# Sulfur carrier protein ThiS: a minibinder, one trial at a time

The target is the sulfur carrier protein ThiS from Pseudomonadota.

Target sequence: MHIQLNGQPRQVEDAITIAQLLDHCGYAQRKVAVEVNQAIVPRSAHASHALAEGDTVEVVTAFGGG

Starting binder: SEQERRREALRYLREVARIFADLAEQAGGDREAAKALARDYFRRNRPYGVDVMEYVFGSQDPDEEDEIIDILFQLAELLRRRQ

Every structure and every gain or loss of binding described here is a computed estimate, not a measurement.

## 1. Y55R + Q74H + L78I + R82Y

The parent here is the starting design. In helix 2 of the binder, Y55 rests against the target's P42 and shares a backbone-to-backbone hydrogen bond with R43. In helix 3, Q74 grazes V60 and T61, and L78 sits on E58. In the loop after it, R82 forms a salt bridge with E35 and covers Q38. Is the Y55R + Q74H + L78I + R82Y variant predicted to bind the target more strongly?

No, it is predicted to bind more weakly, and the parent stays. The model can't place this variant firmly, so its new contacts are unknown. R82Y removes a positive charge that pairs with E35, which may contribute, but four mutations arrive together.

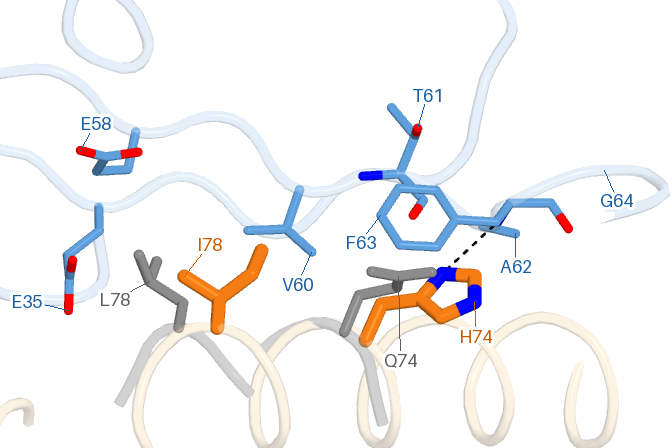
Close-up of Q74H and L78I near the target's E35, E58, V60 and T61, with the old side chains gray, the new ones orange and the target's residues blue. These views use one predicted model apiece and draw its polar contacts as dashes; only those that persist from model to model count as bonds in the text.

## 2. I71N + L78V

The binder's I71, in helix 3, lies against the target's K31, V60, T61 and A62, while L78 covers E58. Please excuse the basic question, but what does I71N + L78V do to affinity for the target?

It reduces it, by prediction, so the parent is kept. Again the modelled placement is too uncertain to read contacts from. Asparagine is polar where isoleucine was greasy, a likely handicap beside V60 and A62, though L78V may share the blame.

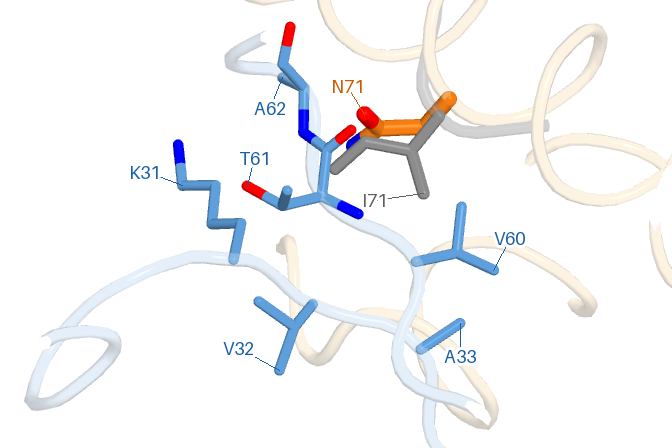
Close-up of I71N with the target's K31, V60, T61 and A62.

## 3. I71V

The same I71 now changes alone, to a side chain that is still greasy but slightly smaller. Is binding gained or reduced with I71V?

Gained, the model predicts, and I71V joins the parent. V71 keeps its contacts with the target's V60, T61 and A62, and meets V32 instead of K31. Probably the smaller side chain suits this nonpolar patch while staying greasy.

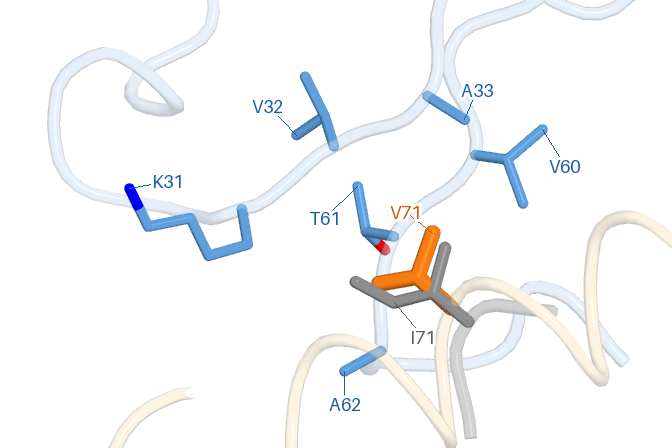
Close-up of I71V with the target's V32, V60, T61 and A62.

## 4. I68H

One helical turn before position 71, the binder's I68 leans on the target's K31. Would you please tell me where the I68H variant stands relative to the parent in terms of binding the target?

Behind the parent, by prediction, so I68 stays. H68 still touches K31, but elsewhere V56 loses a backbone-to-backbone hydrogen bond with R43, and F57 loses its contact with A33. Histidine's greater polarity may suit this spot less well than isoleucine.

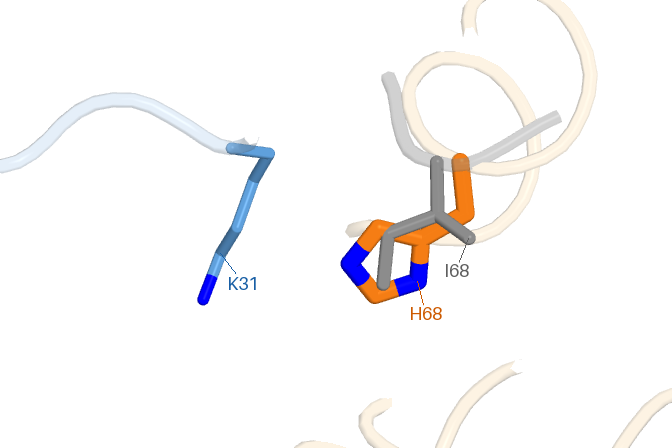
Close-up of I68H with the target's K31.

## 5. L10I + F57N + E64R + D70N

Four binder residues change. L10 in helix 1 touches the target's I40; F57 in helix 2 covers K31, V32 and A33; E64 in helix 3 touches K31 and forms a salt bridge with it; D70 in the same helix sits against A62. Is the L10I + F57N + E64R + D70N variant predicted to bind the target more strongly?

No, it is predicted to bind far more weakly, and the parent is unchanged. No reliable placement emerges. E64R sets a positive charge where a negative one faced K31, a plausible part of the loss, but the four effects can't be separated.

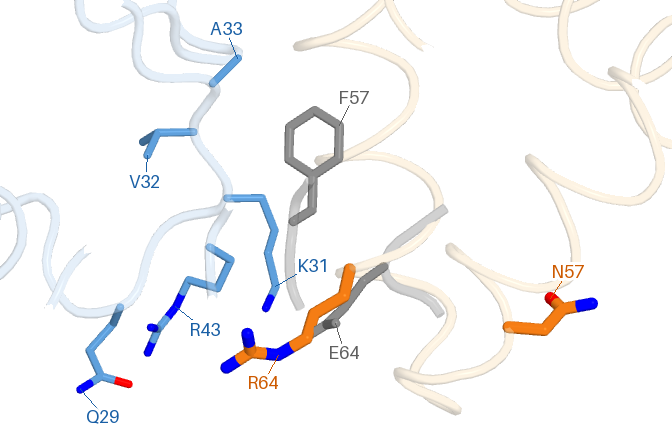
Close-up of F57N and E64R, with the variant laid onto the earlier design's pose, near the target's K31, V32 and A33.

## 6. Y55M + E64Y

Y55 still touches the target's P42 and bonds backbone to backbone with R43; E64 still pairs with K31. What does Y55M + E64Y do to predicted affinity for the target?

It reduces it, and neither mutation is carried forward. The model gives no dependable view of the new contacts. E64Y gives up the negative charge facing K31, which may matter, but Y55M changes at the same time.

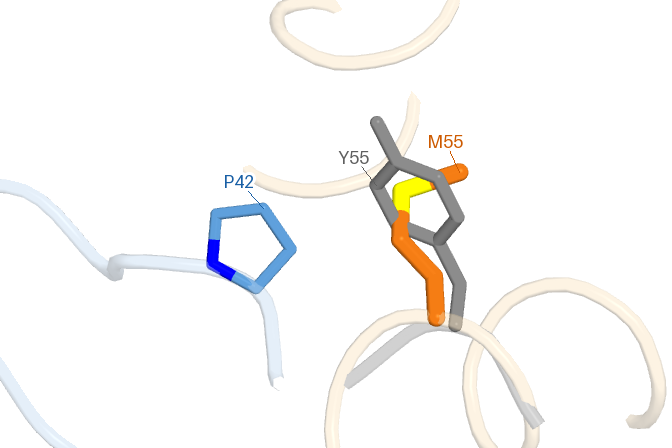
Close-up of Y55M with the target's P42.

## 7. P47E + Q74N

P47, in the binder's helix 2, has no lasting contact with the target. Q74, in helix 3, lies against the target's G64. Is binding gained or reduced with P47E + Q74N?

Gained, by prediction, and both mutations enter the parent. E47 still touches nothing on the target, while N74 hydrogen-bonds to the backbone of T61. That polar contact may help, but the pair was never split, so P47E could also contribute.

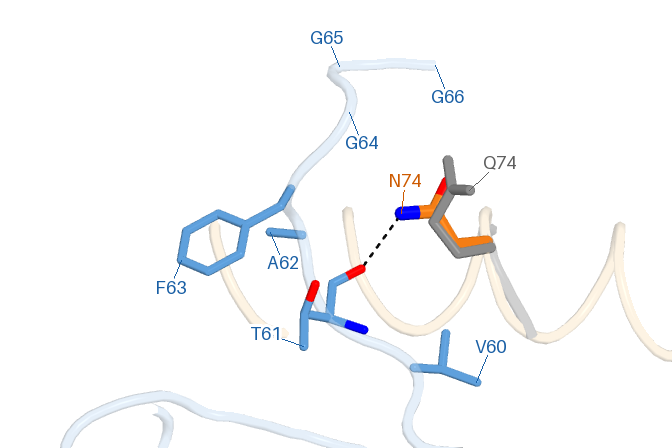
Close-up of Q74N with the target's V60, T61, A62 and G64.

## 8. I68W + L78H

I68 touches the target's K31, and L78 covers E58. Where does the I68W + L78H variant stand relative to the parent in predicted binding?

Far behind it, so the parent stays. Yet W68 still touches K31, and H78 keeps E58 while adding V60 and a hydrogen bond to E35. The binder's E67 loses its hydrogen bond to the backbone of K31. The contacts alone don't account for so large a drop.

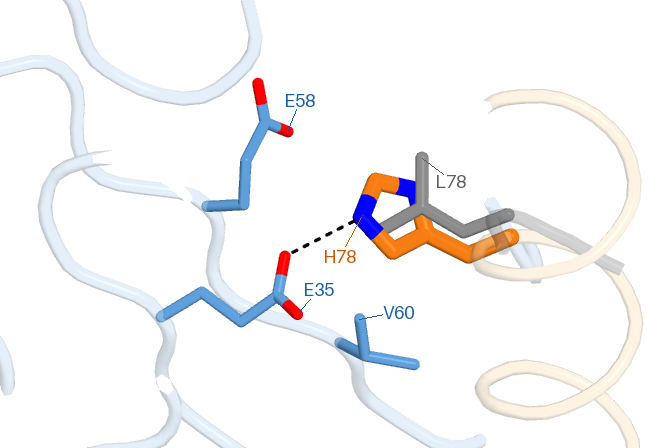
Close-up of L78H with the target's E35, E58 and V60.

## 9. R7A + A17L + G49M + Y55F

R7 and A17 in helix 1, and G49 in helix 2, have no steady contact with the target. Y55 keeps its backbone-to-backbone hydrogen bond with R43. Is the R7A + A17L + G49M + Y55F variant predicted to bind the target more strongly?

Yes, it is predicted to bind more strongly, and all four mutations join the parent. F55 keeps the bond with R43 and now covers P42, as a greasy aromatic ring plausibly would. The other three still touch nothing on the target, and their share of the gain is unknown.

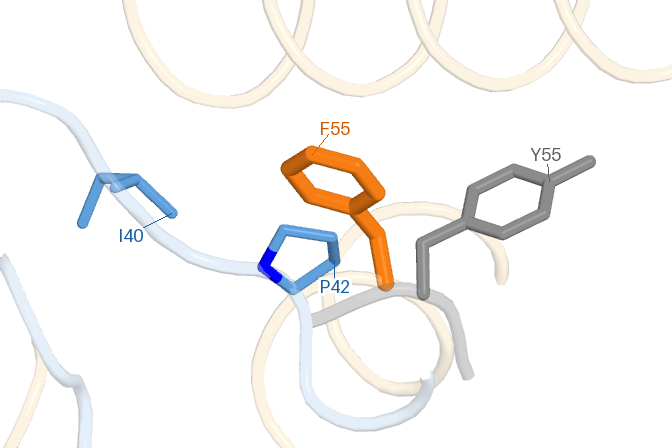
Close-up of Y55F with the target's I40 and P42.

## 10. I68H

This mutation returns in the newer parent, where I68 again touches the target's K31. What does I68H do to predicted affinity for the target?

It reduces it here too, so I68 remains. H68 keeps K31, V71 gains V32 and L75 gains I40, while F57 loses A33. As before, polarity is a possible reason, since the contact with K31 itself survives.

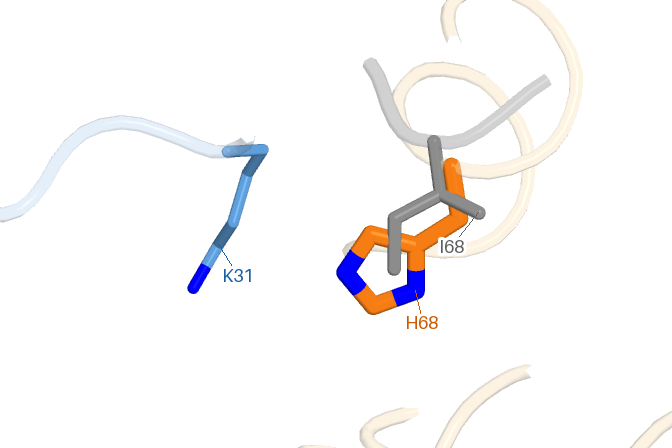
Close-up of I68H, in the newer parent, with the target's K31.

## 11. L75D

L75, in the binder's helix 3, sits on the target's V60. Is binding gained or reduced with L75D?

Reduced, and by a large margin in the prediction; L75 stays. D75 still touches V60 but brings a negative charge close to the target's E35, also negative. That repulsion probably outweighs a new hydrogen bond from R6 to S44.

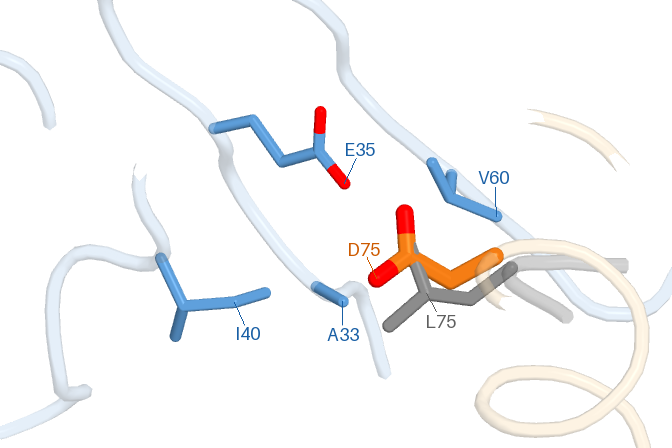
Close-up of L75D with the target's A33, E35, I40 and V60.

## 12. L13I + F55M + L78F + L79R

In the binder's helix 1, L13 touches the target's I40. F55 covers P42 and bonds with R43, L78 covers E58, and L79 only grazes E35. Where does the L13I + F55M + L78F + L79R variant stand relative to the parent in predicted binding?

Behind it, and none of the four is kept. I13 and F78 preserve their contacts, and R79 gains a salt bridge with E35. M55 keeps the backbone bond but loses P42, so the missing aromatic ring may be costly, though the trial can't prove it.

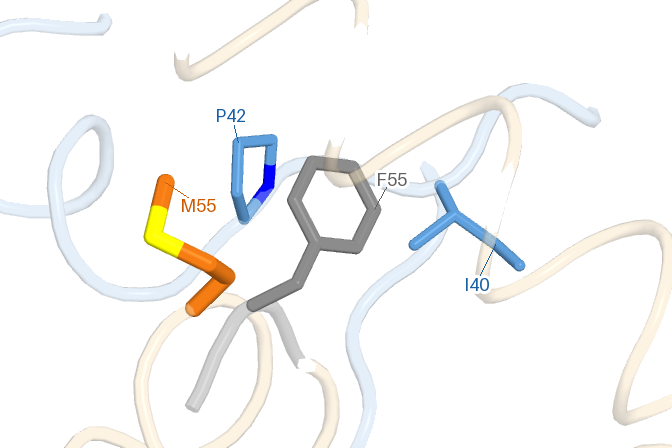
Close-up of F55M with the target's I40 and P42.

## 13. R14L

R14, in the binder's helix 1, has no steady contact with the target. Is the R14L variant predicted to bind the target more strongly?

No, it is predicted to be comparable, and the parent stays as it was. L14 also touches nothing on the target. Small shifts appear elsewhere: the backbone of S59 hydrogen-bonds to K31 and L75 reaches I40, while F57 loses A33. A side chain away from the interface plausibly matters little.

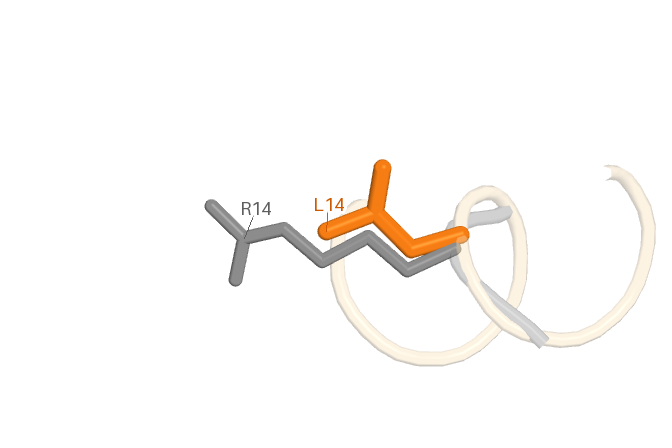
Close-up of R14L, with no target residue close enough to be drawn.

## 14. F57D + L75E

F57 covers the target's K31, V32 and A33, and L75 sits on V60. What does F57D + L75E do to predicted affinity for the target?

It reduces it greatly, so the parent holds. D57 keeps only K31. E75 touches A33, E35 and V60, but its negative charge lies close to that of E35, a likely source of repulsion. How much F57D adds is unclear.

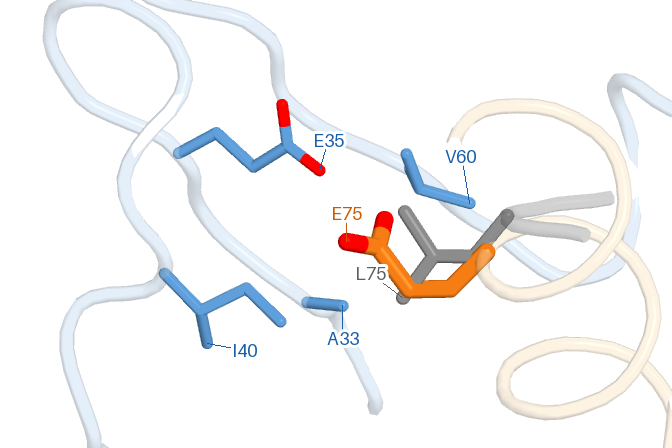
Close-up of L75E with the target's A33, E35, I40 and V60.

## 15. E67G + I68F

E67, in the binder's helix 3, touches the target's K31 and hydrogen-bonds to its backbone; its neighbor I68 also touches K31. Is binding gained or reduced with E67G + I68F?

Neither; it is predicted to be about the same, and the parent is kept. G67 merely grazes A62, F68 has no steady contact, and E64 loses its salt bridge with K31. L75 gains I40, but the contacts don't explain why so much loss costs so little.

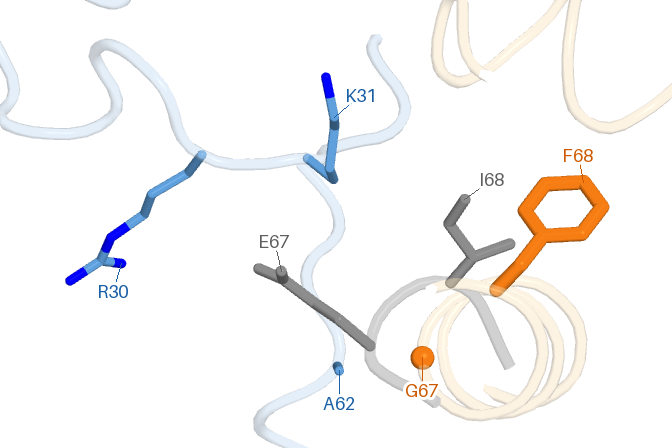
Close-up of E67G and I68F with the target's R30, K31 and A62.

## 16. F42L + E64D

F42, in the binder's helix 2, has no steady contact with the target. E64 touches K31 and forms a salt bridge with it. Where does the F42L + E64D variant stand relative to the parent in predicted binding?

Ahead of it, and both mutations are carried forward. D64 keeps the contact and the salt bridge, as its negative charge would suggest. L42 still touches nothing on the target, so the contacts don't show where the gain comes from.

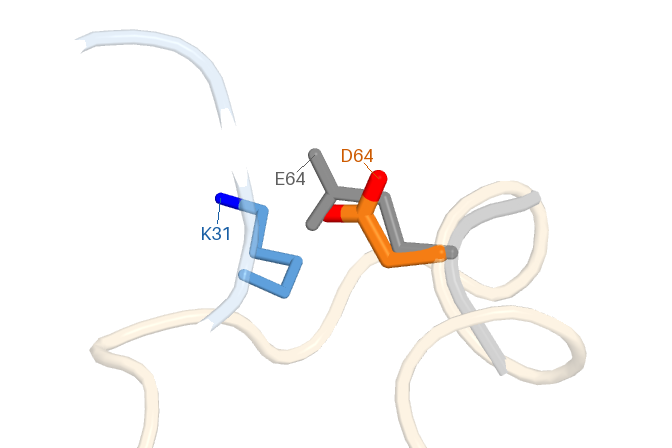
Close-up of E64D with the target's K31.

## The final design

The last parent is the best design overall, predicted to bind far more strongly than the start. It carries R7A, A17L, F42L, P47E, G49M, Y55F, E64D, I71V and Q74N.

Final binder: SEQERRAEALRYLREVLRIFADLAEQAGGDREAAKALARDYLRRNREYMVDVMEFVFGSQDPDDEDEIIDVLFNLAELLRRRQ

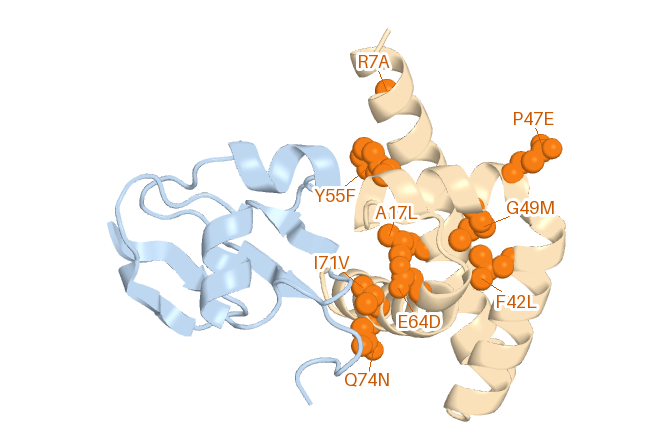
The whole final complex, with the target pale blue, the binder pale orange and the side chains that differ from the start shown as orange spheres.

## What this target wants from a binder

The predictions favor greasy side chains on the binder facing the target's nonpolar patch. At 71, valine beats isoleucine when tested alone. At 75, leucine is the safe choice: aspartate alone is predicted to be far worse, and glutamate fares as badly alongside F57D. Avoid negative charge there, close to E35. Phenylalanine at 57 covers K31 and V32, and both polar replacements fall in strongly losing groups.

At 55, an aromatic ring suits P42; arginine and methionine appear only in losing combinations. At 68, isoleucine is favored over histidine, which loses twice alone, while phenylalanine passes without harm alongside E67G.

Near K31, position 64 favors a negative charge, with aspartate or glutamate able to form the salt bridge. E67 also meets K31, but the E67G trial warns against calling it essential. At 74, asparagine can hydrogen-bond to the backbone of T61 and A62, though its benefit was only seen with P47E. At 82, arginine pairs with E35, and its one replacement came in a losing group. Leucine at 78 covers E58; every substitute lost, but never alone.